# Recognition of a FIST domain-containing protein by a minibinder

The target was a FIST domain-containing protein from Coriobacteriaceae.

Target sequence: MNKDQSACSGVAAEPWSSRQTCFSGGHNMDGADALQAPDALELAISHAFWEARDLLNRDGALMPFTVLCTAGGMEVADHPAATSDEVYEAVKNLLARVDPDAYVLCYDGTLNADGCTTDAVVCEAARRTDAEAHLLALPYTIGDNGYTFENACVTVGTTRQLQWRPASPASTFGVLSAAALLIA

Starting minibinder: MRFIRIESENRIMVLDLEQVKEMVENGEETLTIEFSNGVRLHIDLEKLLEAKSGELEVEVEIPDPDTGELVPGKRKVKVILVDYPPFVPQQ

The predicted pose of the binder on its target:
């Protein structure tokens, strides 16, 4: 059950990019250990939301895309597909091939909160080492003057990590039975 | 945050502008970018910074579909300088 059912306006989640505003000491910083440089995932999330705004304003539609964080920078790949299942398969294949340090999958979606459905840019974001991906949304409305985006994103929760899946249990050692699969 | 976007066909590489400037200050002359499809770009860093928002001809290496061997060539890429504010709600 969601707490406060005013998620579109009442959520004061700590957004990912708040650390990118060079708010070094926004939370207990002191000395070098508290220095807050944006990490690769935070930069990628910020970039993805801004790119999505630009694309919606320019094209009136948003093709799903993935930002891949690697040592060389951020690579962006579009996912021209007919269905969400095709997009997720393309993303999983891309992540397996590239093996990035982090990724952000960005798409046009909706945010449902307590009977209120709102259009939103959605980001699924994870570092390679995260057990789950972070789910973030930037709500928007479409009016006579085009798109109006909220000032900040909302942390919605978590979702499955797309980058890594364990090999089939049959590939651990030698011969494993189907019963061994069930305990995994 | 300021970035340089390098667009080559259906792939985009985004670089931190300050890191690129730092590479030049440290004497680096060439940046090699490898996209996930195996294409490599070899970019002169000073020309990259001078391109700002325009086109830049770069040397590339493209995998031969039959042999896998990297074939040298040249390609025009679009360079775009962007400056995005962070997405941060105030606490």
């Amino acid at each position: 059950m969601n707490k406060d059912q005013s998620a579109c306006s009442g959520v004061a989640a700590e957004p990912w990019s708040s650390r990118q505003t060079c708010f070094s000491g926004g939370h207990n910083m002191d000395g070098a250990d508290a220095l807050q440089a944006p990490d690769a995932l935070e930069l990628a999330i910020s970039h993805a939301f801004w790119e999505a705004r630009d694309l919606l304003n320019r094209d009136g539609a948003l093709m799903p895309f993935t930002v891949l964080c690697t040592a060389g920078g951020m690579e962006v790949a579009d996912h021209p597909a007919a269905t969400s299942d095709e997009v997720y398969e393309a993303v999983k294949n891309l992540l397996a091939r590239v093996d990035p340090d982090a990724y952000v999958l960005c798409y046009d979606g909706t945010l449902n909160a307590d009977g209120c459905t709102t259009d939103a840019v959605v980001c699924e974001a994870a570092r390679r080492t995260d057990a789950e991906a972070h789910l973030l949304a930037l709500p928007y409305t479409i009016g006579d003057n085009g798109y109006t985006f909220e000032n900040a994103c909302v942390t919605v929760g978590t979702t499955r990590q797309l980058q890594w899946r364990p090999a089939s249990p049959a590939s651990t050692f030698g011969v494993l039975s189907a019963a061994a699969l069930l305990i995994a | 945050m300021r970035f340089i976007r390098i667009e080559s066909e259906n792939r985009i590489m985004v670089l931190d502008l300050e890191q690129v400037k730092e590479m030049v200050e440290n004497g680096e002359e060439t940046l090699t970018i490898e996209f996930s499809n195996g294409v490599r770009l070899h970019i002169d860093l000073e020309k990259l910074l001078e391109a700002k928002s325009g086109e830049l001809e770069v040397e590339v290496e493209i995998p031969d579909p039959d042999t896998g061997e990297l074939v040298p060539g040249k390609r025009k890429v679009k360079v775009i300088l962007v400056d995005y504010p962070p997405f941060v709600p105030q606490q």

All structures and binding effects described here are computed predictions that only experiments could confirm.

## The binder's second strand and C-terminal region

The first variant, I12K/V88F, changed the binder's second strand and its tail. Neither old residue had assignable contacts, because the starting design could not be placed reliably on the target. The pair was predicted to be advantageous and became the working design. Lys12 formed salt bridges with target Glu51 and Asp78, packed against Glu51 and Val76, and shared a backbone hydrogen bond with Val76. Phe88 lay against target Pro38 and Glu42. Charge pairing and added nonpolar surface may both have helped.

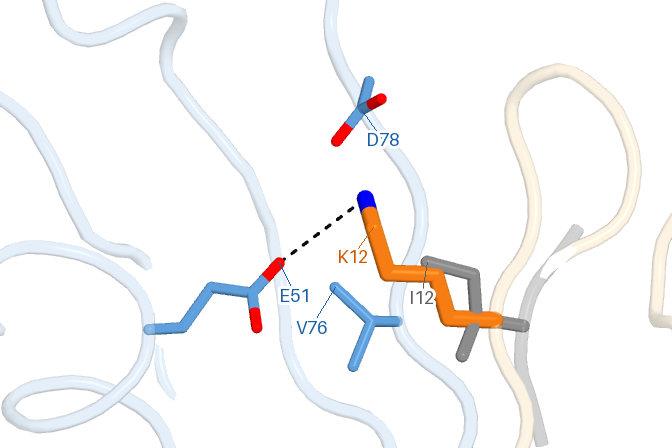
I12K beside target Glu51, Val76 and Asp78, with the old side chain gray, the new one orange and target residues blue. In every panel, a dashed line is a polar contact in that particular model; the text follows the consensus of the predictions, so the two can differ.

K12F/Y84I replaced that lysine together with Tyr84, a sixth-strand residue that hydrogen-bonded to target His47 and rested on His47 and Trp50. The result was a large predicted loss. No dependable binding arrangement remained, plausibly because neither hydrophobic replacement could reproduce the polar side-chain contacts.

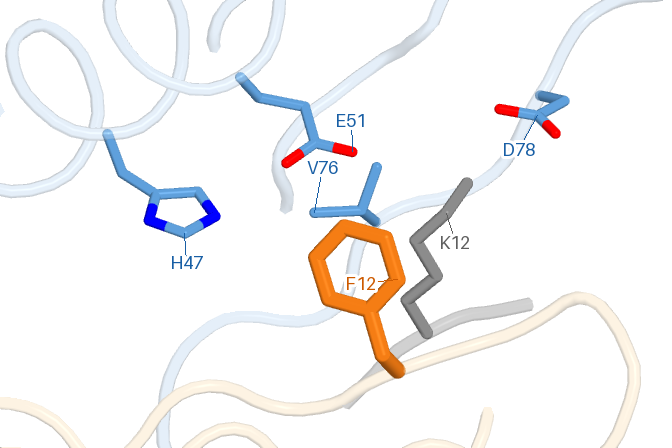
K12F with target His47, Glu51, Val76 and Asp78.

S36R/F87M altered two loops. Ser36 had hydrogen-bonded to target Glu75, while Phe87 had made a backbone hydrogen bond to target Ser46 and nestled among Ser46, Phe49, Leu138, Ala152 and Cys153. This variant was a poorer predicted binder. Its placement was uncertain, perhaps because arginine was too bulky for the serine site or because methionine filled the nonpolar patch less well than a ring.

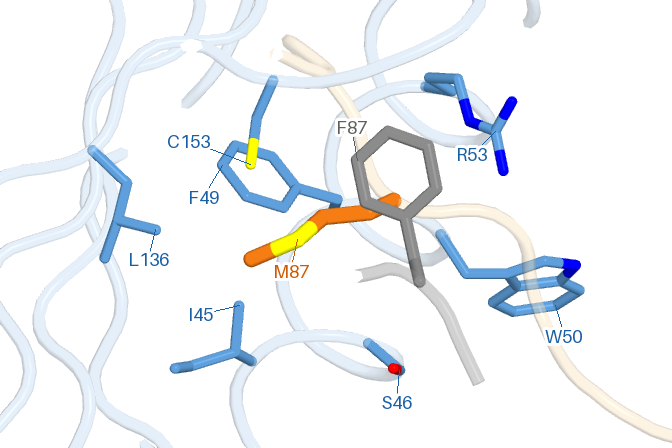
F87M, overlaid on the earlier design's pose, near target Ser46, Phe49, Trp50 and Cys153.

In K12L/P85L/P89R, the salt-bridging lysine was exchanged along with two tail prolines: Pro85, which grazed target Ser46, and Pro89, which lay on target Leu136. The combination was predicted to diminish binding greatly, and its contacts could not be defined. Losing both a charge and the stiffness of the prolines could account for this.

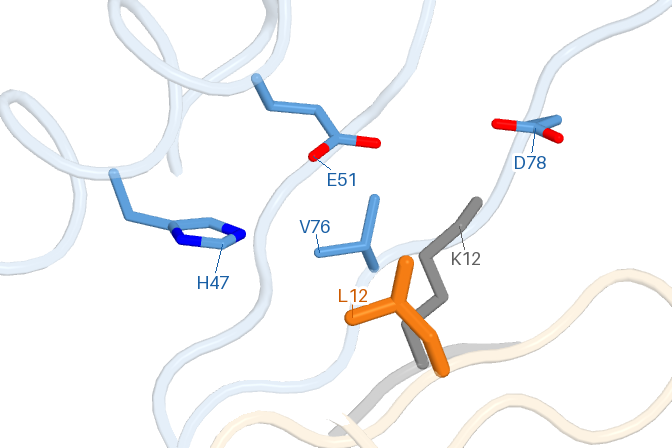
K12L in the triple variant, with target His47, Glu51, Val76 and Asp78.

K12L alone changed only the residue bridging target Glu51 and Asp78. It was predicted to be damaging, though less so than the triple mutation, and again gave no settled pose. Isoleucine, phenylalanine and leucine at position 12 had now all accompanied uncertain docking, suggesting that this acidic site needed a positive partner.

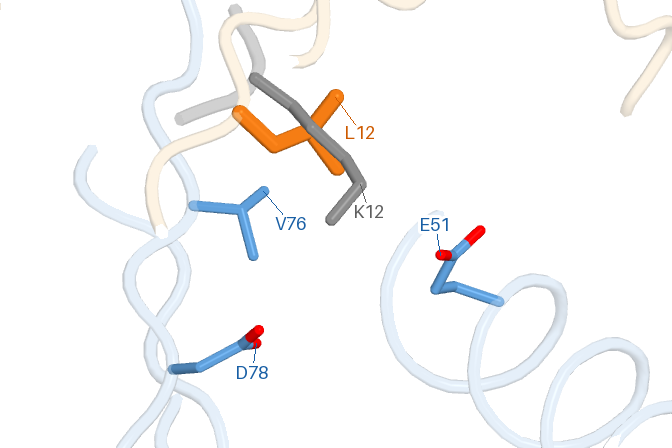
K12L alone, with target Glu51, Val76 and Asp78.

## The interface rim and the tail

F3I/E34F/P85M involved residues with only glancing contacts: Phe3 in the first strand with target Leu43 and Met74, Glu34 in the third with target Glu75, and Pro85 with target Ser46. A predicted loss followed, leaving I12K/V88F as the working design. The variant could not be positioned with confidence, which such light contacts did not readily explain.

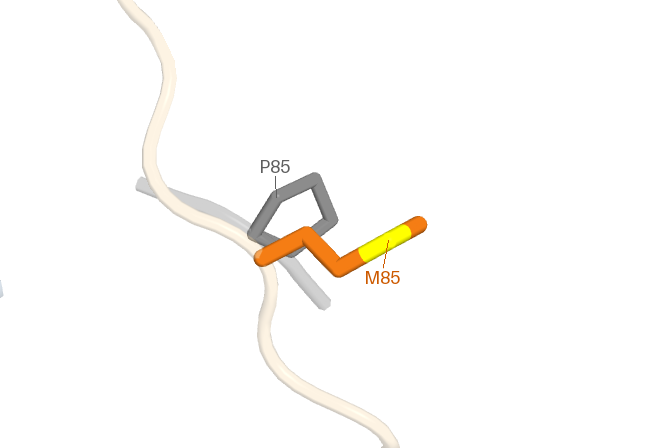
P85M, overlaid on the earlier design's pose, with no target residue near enough to be drawn.

V60A/V82I/F87Y spanned the fifth strand, sixth strand and tail. Val60 had no persistent target contact, Val82 leaned on target Trp50, and Phe87 occupied the patch around target Phe49 and Leu138. These mutations were predicted to boost binding greatly and were carried forward. In a shifted pose, Ala60 still lacked a partner, Ile82 brushed target His47, and Tyr87 lay on target Pro38. Binder Phe88 now packed against Phe49, Trp50 and Leu138, while binder Arg5 left Trp50 and Asp54, and Lys12 lost its packing on Glu51. The two tail aromatics had roughly traded sites, possibly finding a better fit, although no single mutation could be credited.

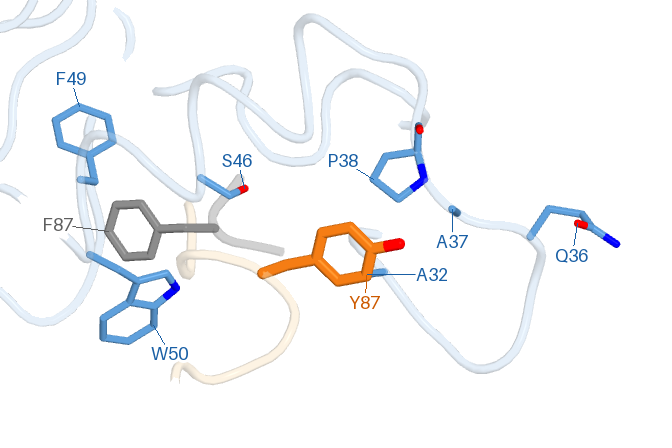
F87Y with surrounding target residues, including Pro38, Ser46, Phe49 and Trp50.

P85D replaced a proline that by now rested on target Trp50. It brought a large predicted gain and joined the working design. Asp85 kept that packing and added a backbone hydrogen bond to Trp50. The pose moved again, with binder Phe3 leaving Leu43 and binder Phe88 leaving Ala152. Removing the proline ring may have freed the backbone to make the new bond; no salt bridge pointed to a role for the charge. Leucine and methionine had also removed the ring, but alongside other mutations and from an earlier pose.

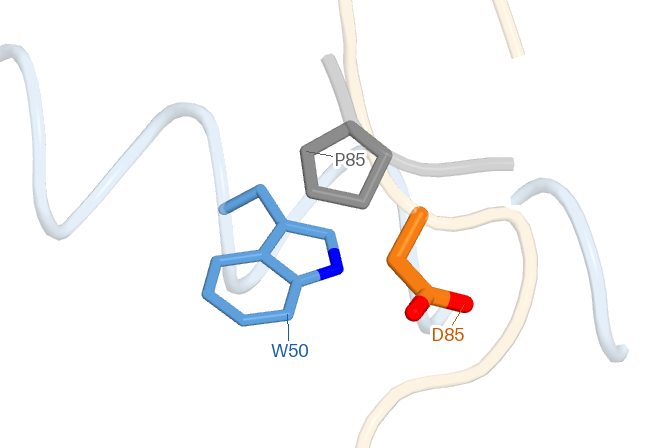
P85D beside target Trp50.

## The target helix around Trp50

E28L/Y84W/Y87F changed a loop glutamate without a stable partner and two tyrosines. Tyr84 had packed along target His47, Trp50, Glu51 and Asp54, hydrogen-bonding to both acids, and Tyr87 had touched target Pro38. The variant was a much poorer predicted binder. The pose shifted, Leu28 and Trp84 made no lasting contact, and Phe87 only skimmed target Cys153. Binder Met1 and Ile82 gained packing on Leu43 and Trp50, respectively, but Asp85 and Phe88 lost their backbone hydrogen bonds to the helix. Tryptophan may have fitted the tyrosine site poorly, though its effect was not isolated.

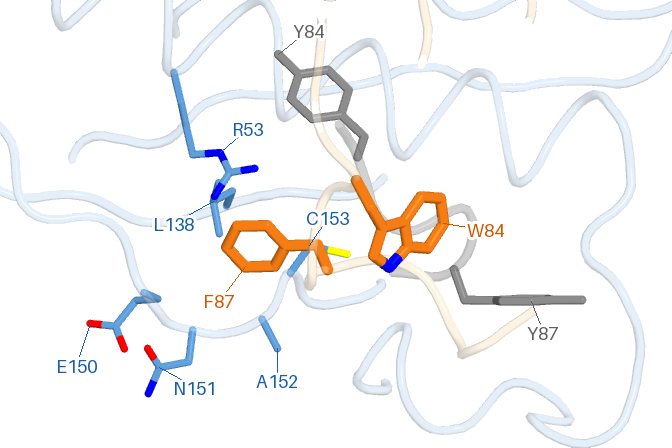
Y87F and Y84W, with the old binder overlaid on the new pose, and target Arg53, Leu138, Ala152 and Cys153.

S36R/Y84L paired the same helix-facing Tyr84 with Ser36, which then hydrogen-bonded to target Glu75 and Arg97. Predicted binding diminished sharply. The binder adopted a different pose, with Arg36 disengaged and Leu84 against target Ser46 and Trp50. Both positions had given up hydrogen bonds, so either could have been responsible.

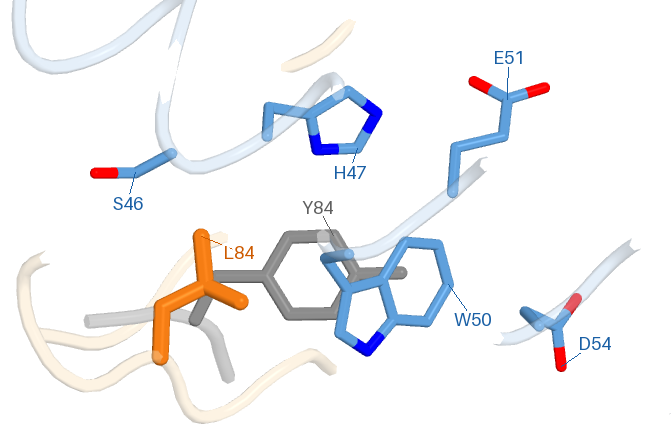
Y84L with target Ser46, His47, Trp50, Glu51 and Asp54.

Y84F/P89A removed the hydroxyl facing target Glu51 and Asp54 and replaced Pro89, which packed on target Ala152 and paired its backbone with Cys153. This was predicted to be severely damaging. In the shifted complex, Phe84 touched target Ser46 and Ala89 scarcely reached Ala152. New packing by binder Arg11, Met13 and Ile82 apparently did not offset the tail's lost hydrogen bonds to Ser46 and Trp50.

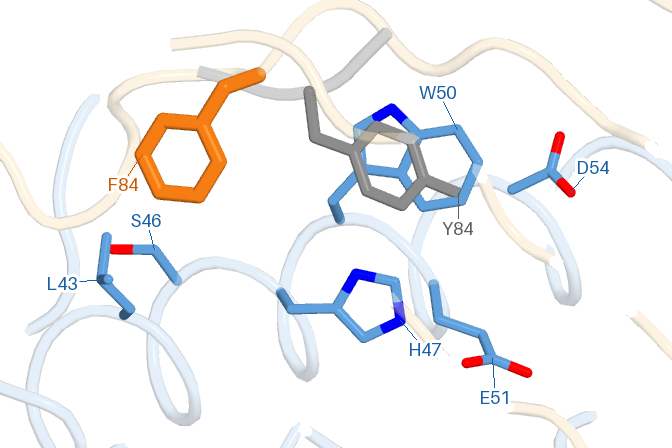
Y84F in the Y84F/P89A variant, with target residues including Ser46, Trp50, Glu51 and Asp54.

Y84F by itself kept the ring that lay along the helix and deleted only its hydroxyl. That sufficed for a large predicted loss. Phe84 settled on target Ser46 and Trp50, and as the pose shifted, binder Ile82 met Trp50 while Asp85 and Phe88 parted from it. The hydroxyl's bonds to Glu51 and Asp54 probably held the ring, and with it the tail, in register.

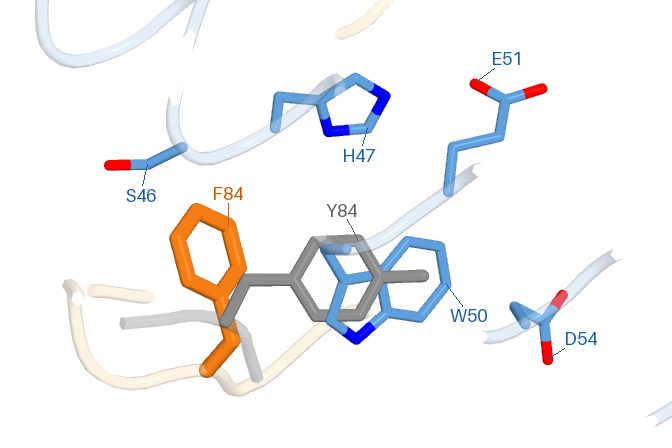
Y84F alone, with target Ser46, His47, Trp50, Glu51 and Asp54.

S53N/Y84F combined that deletion with a change at Ser53, a binder loop residue lacking regular target contact. Relative to the working design it was a predicted loss, though a less severe one. Asn53 found no partner, and Phe84 spread over target Leu43, Ser46, His47 and Trp50. Asp85 and Phe88 lost their hydrogen bonds to the helix, but in this altered pose binder Phe3 and Phe88 regained Leu43 and Ala152, perhaps compensating in part. The contacts did not reveal how Asn53 might have contributed.

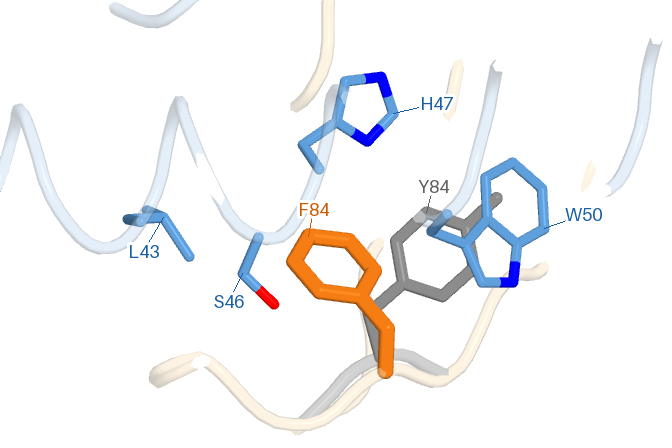
Y84F in the S53N/Y84F variant, with the old binder overlaid on the new pose, near target Leu43, Ser46, His47 and Trp50.

## The target strand from Met74 to Asp78

In F3Q/N10M/T32N, the old Phe3 had rested on target Met74, loop residue Asn10 had shared a backbone hydrogen bond with target Asp78, and third-strand Thr32 had no consistent contact. The set was predicted to be highly damaging and yielded no trustworthy pose. Lost nonpolar packing or a reshaped loop were possible causes.

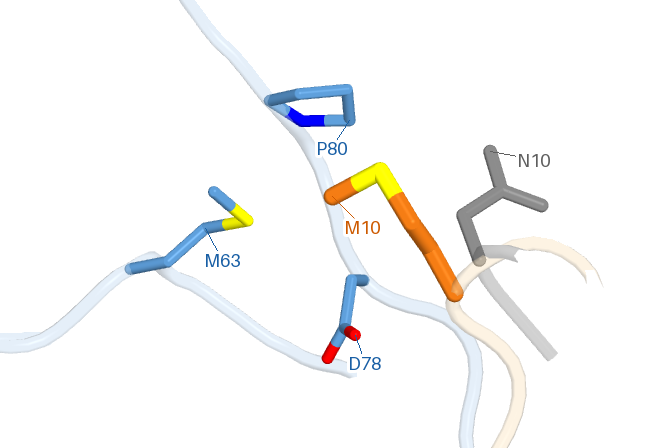
N10M, overlaid on the earlier design's pose, with target Met63, Asp78 and Pro80.

L15F/E22F/F35W enlarged three side chains. Leu15 in the second strand and Glu22 in the first helix had no sustained target contact, whereas third-strand Phe35 lay against target Glu75. This variant was a far poorer predicted binder, with no well-defined position on the target. The added bulk may have disturbed the binder's own fold or its fit near Glu75.

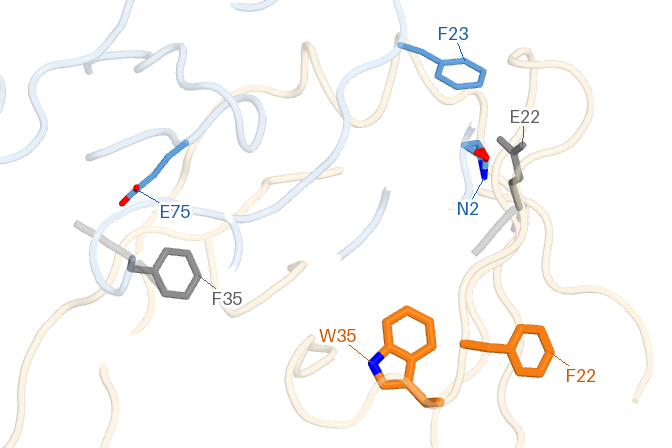
E22F and F35W, overlaid on the earlier design's pose, with target Asn2, Phe23 and Glu75.

## The assembled interface

The best design was the one reached with P85D, carrying I12K/V60A/V82I/P85D/F87Y/V88F. It was a far better predicted binder than the start, with a confidently modelled interface.

Final sequence: MRFIRIESENRKMVLDLEQVKEMVENGEETLTIEFSNGVRLHIDLEKLLEAKSGELEVEAEIPDPDTGELVPGKRKVKVILIDYDPYFPQQ

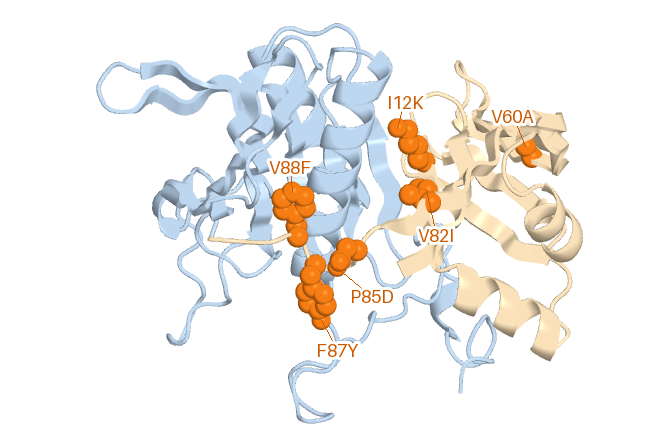
The final complex, with the target pale blue, the binder pale orange and side chains differing from the start as orange spheres.

The predictions favored a binder that engaged both the target's Met74–Asp78 strand and its Trp50 helix. Along the strand, binder Asn10, Lys12 and Val14 supplied backbone hydrogen bonds, and position 12 called for a positive side chain between target Glu51 and Asp78. Binder Arg5 and Arg11 added salt bridges to Glu51 and Glu75, and the small, polar Ser36 bonded to Glu75 and Arg97.

On the helix, the predictions favored tyrosine at binder position 84, with its hydroxyl reaching Glu51 and Asp54, and aspartate over proline at 85. The preferred tail placed aromatic Tyr87 on target Pro38 and Phe88 among Phe49, Trp50 and Leu138, then paired the backbones of Pro89 and Gln91 with target Cys153.

The clearest things to avoid were a hydrophobic residue at 12 and loss of the hydroxyl at 84. Arginine at 36, replacement of Phe3 or Pro89, and bulkier aromatics at 15, 22 and 35 were also disfavored in the predictions, but were tested only in combinations.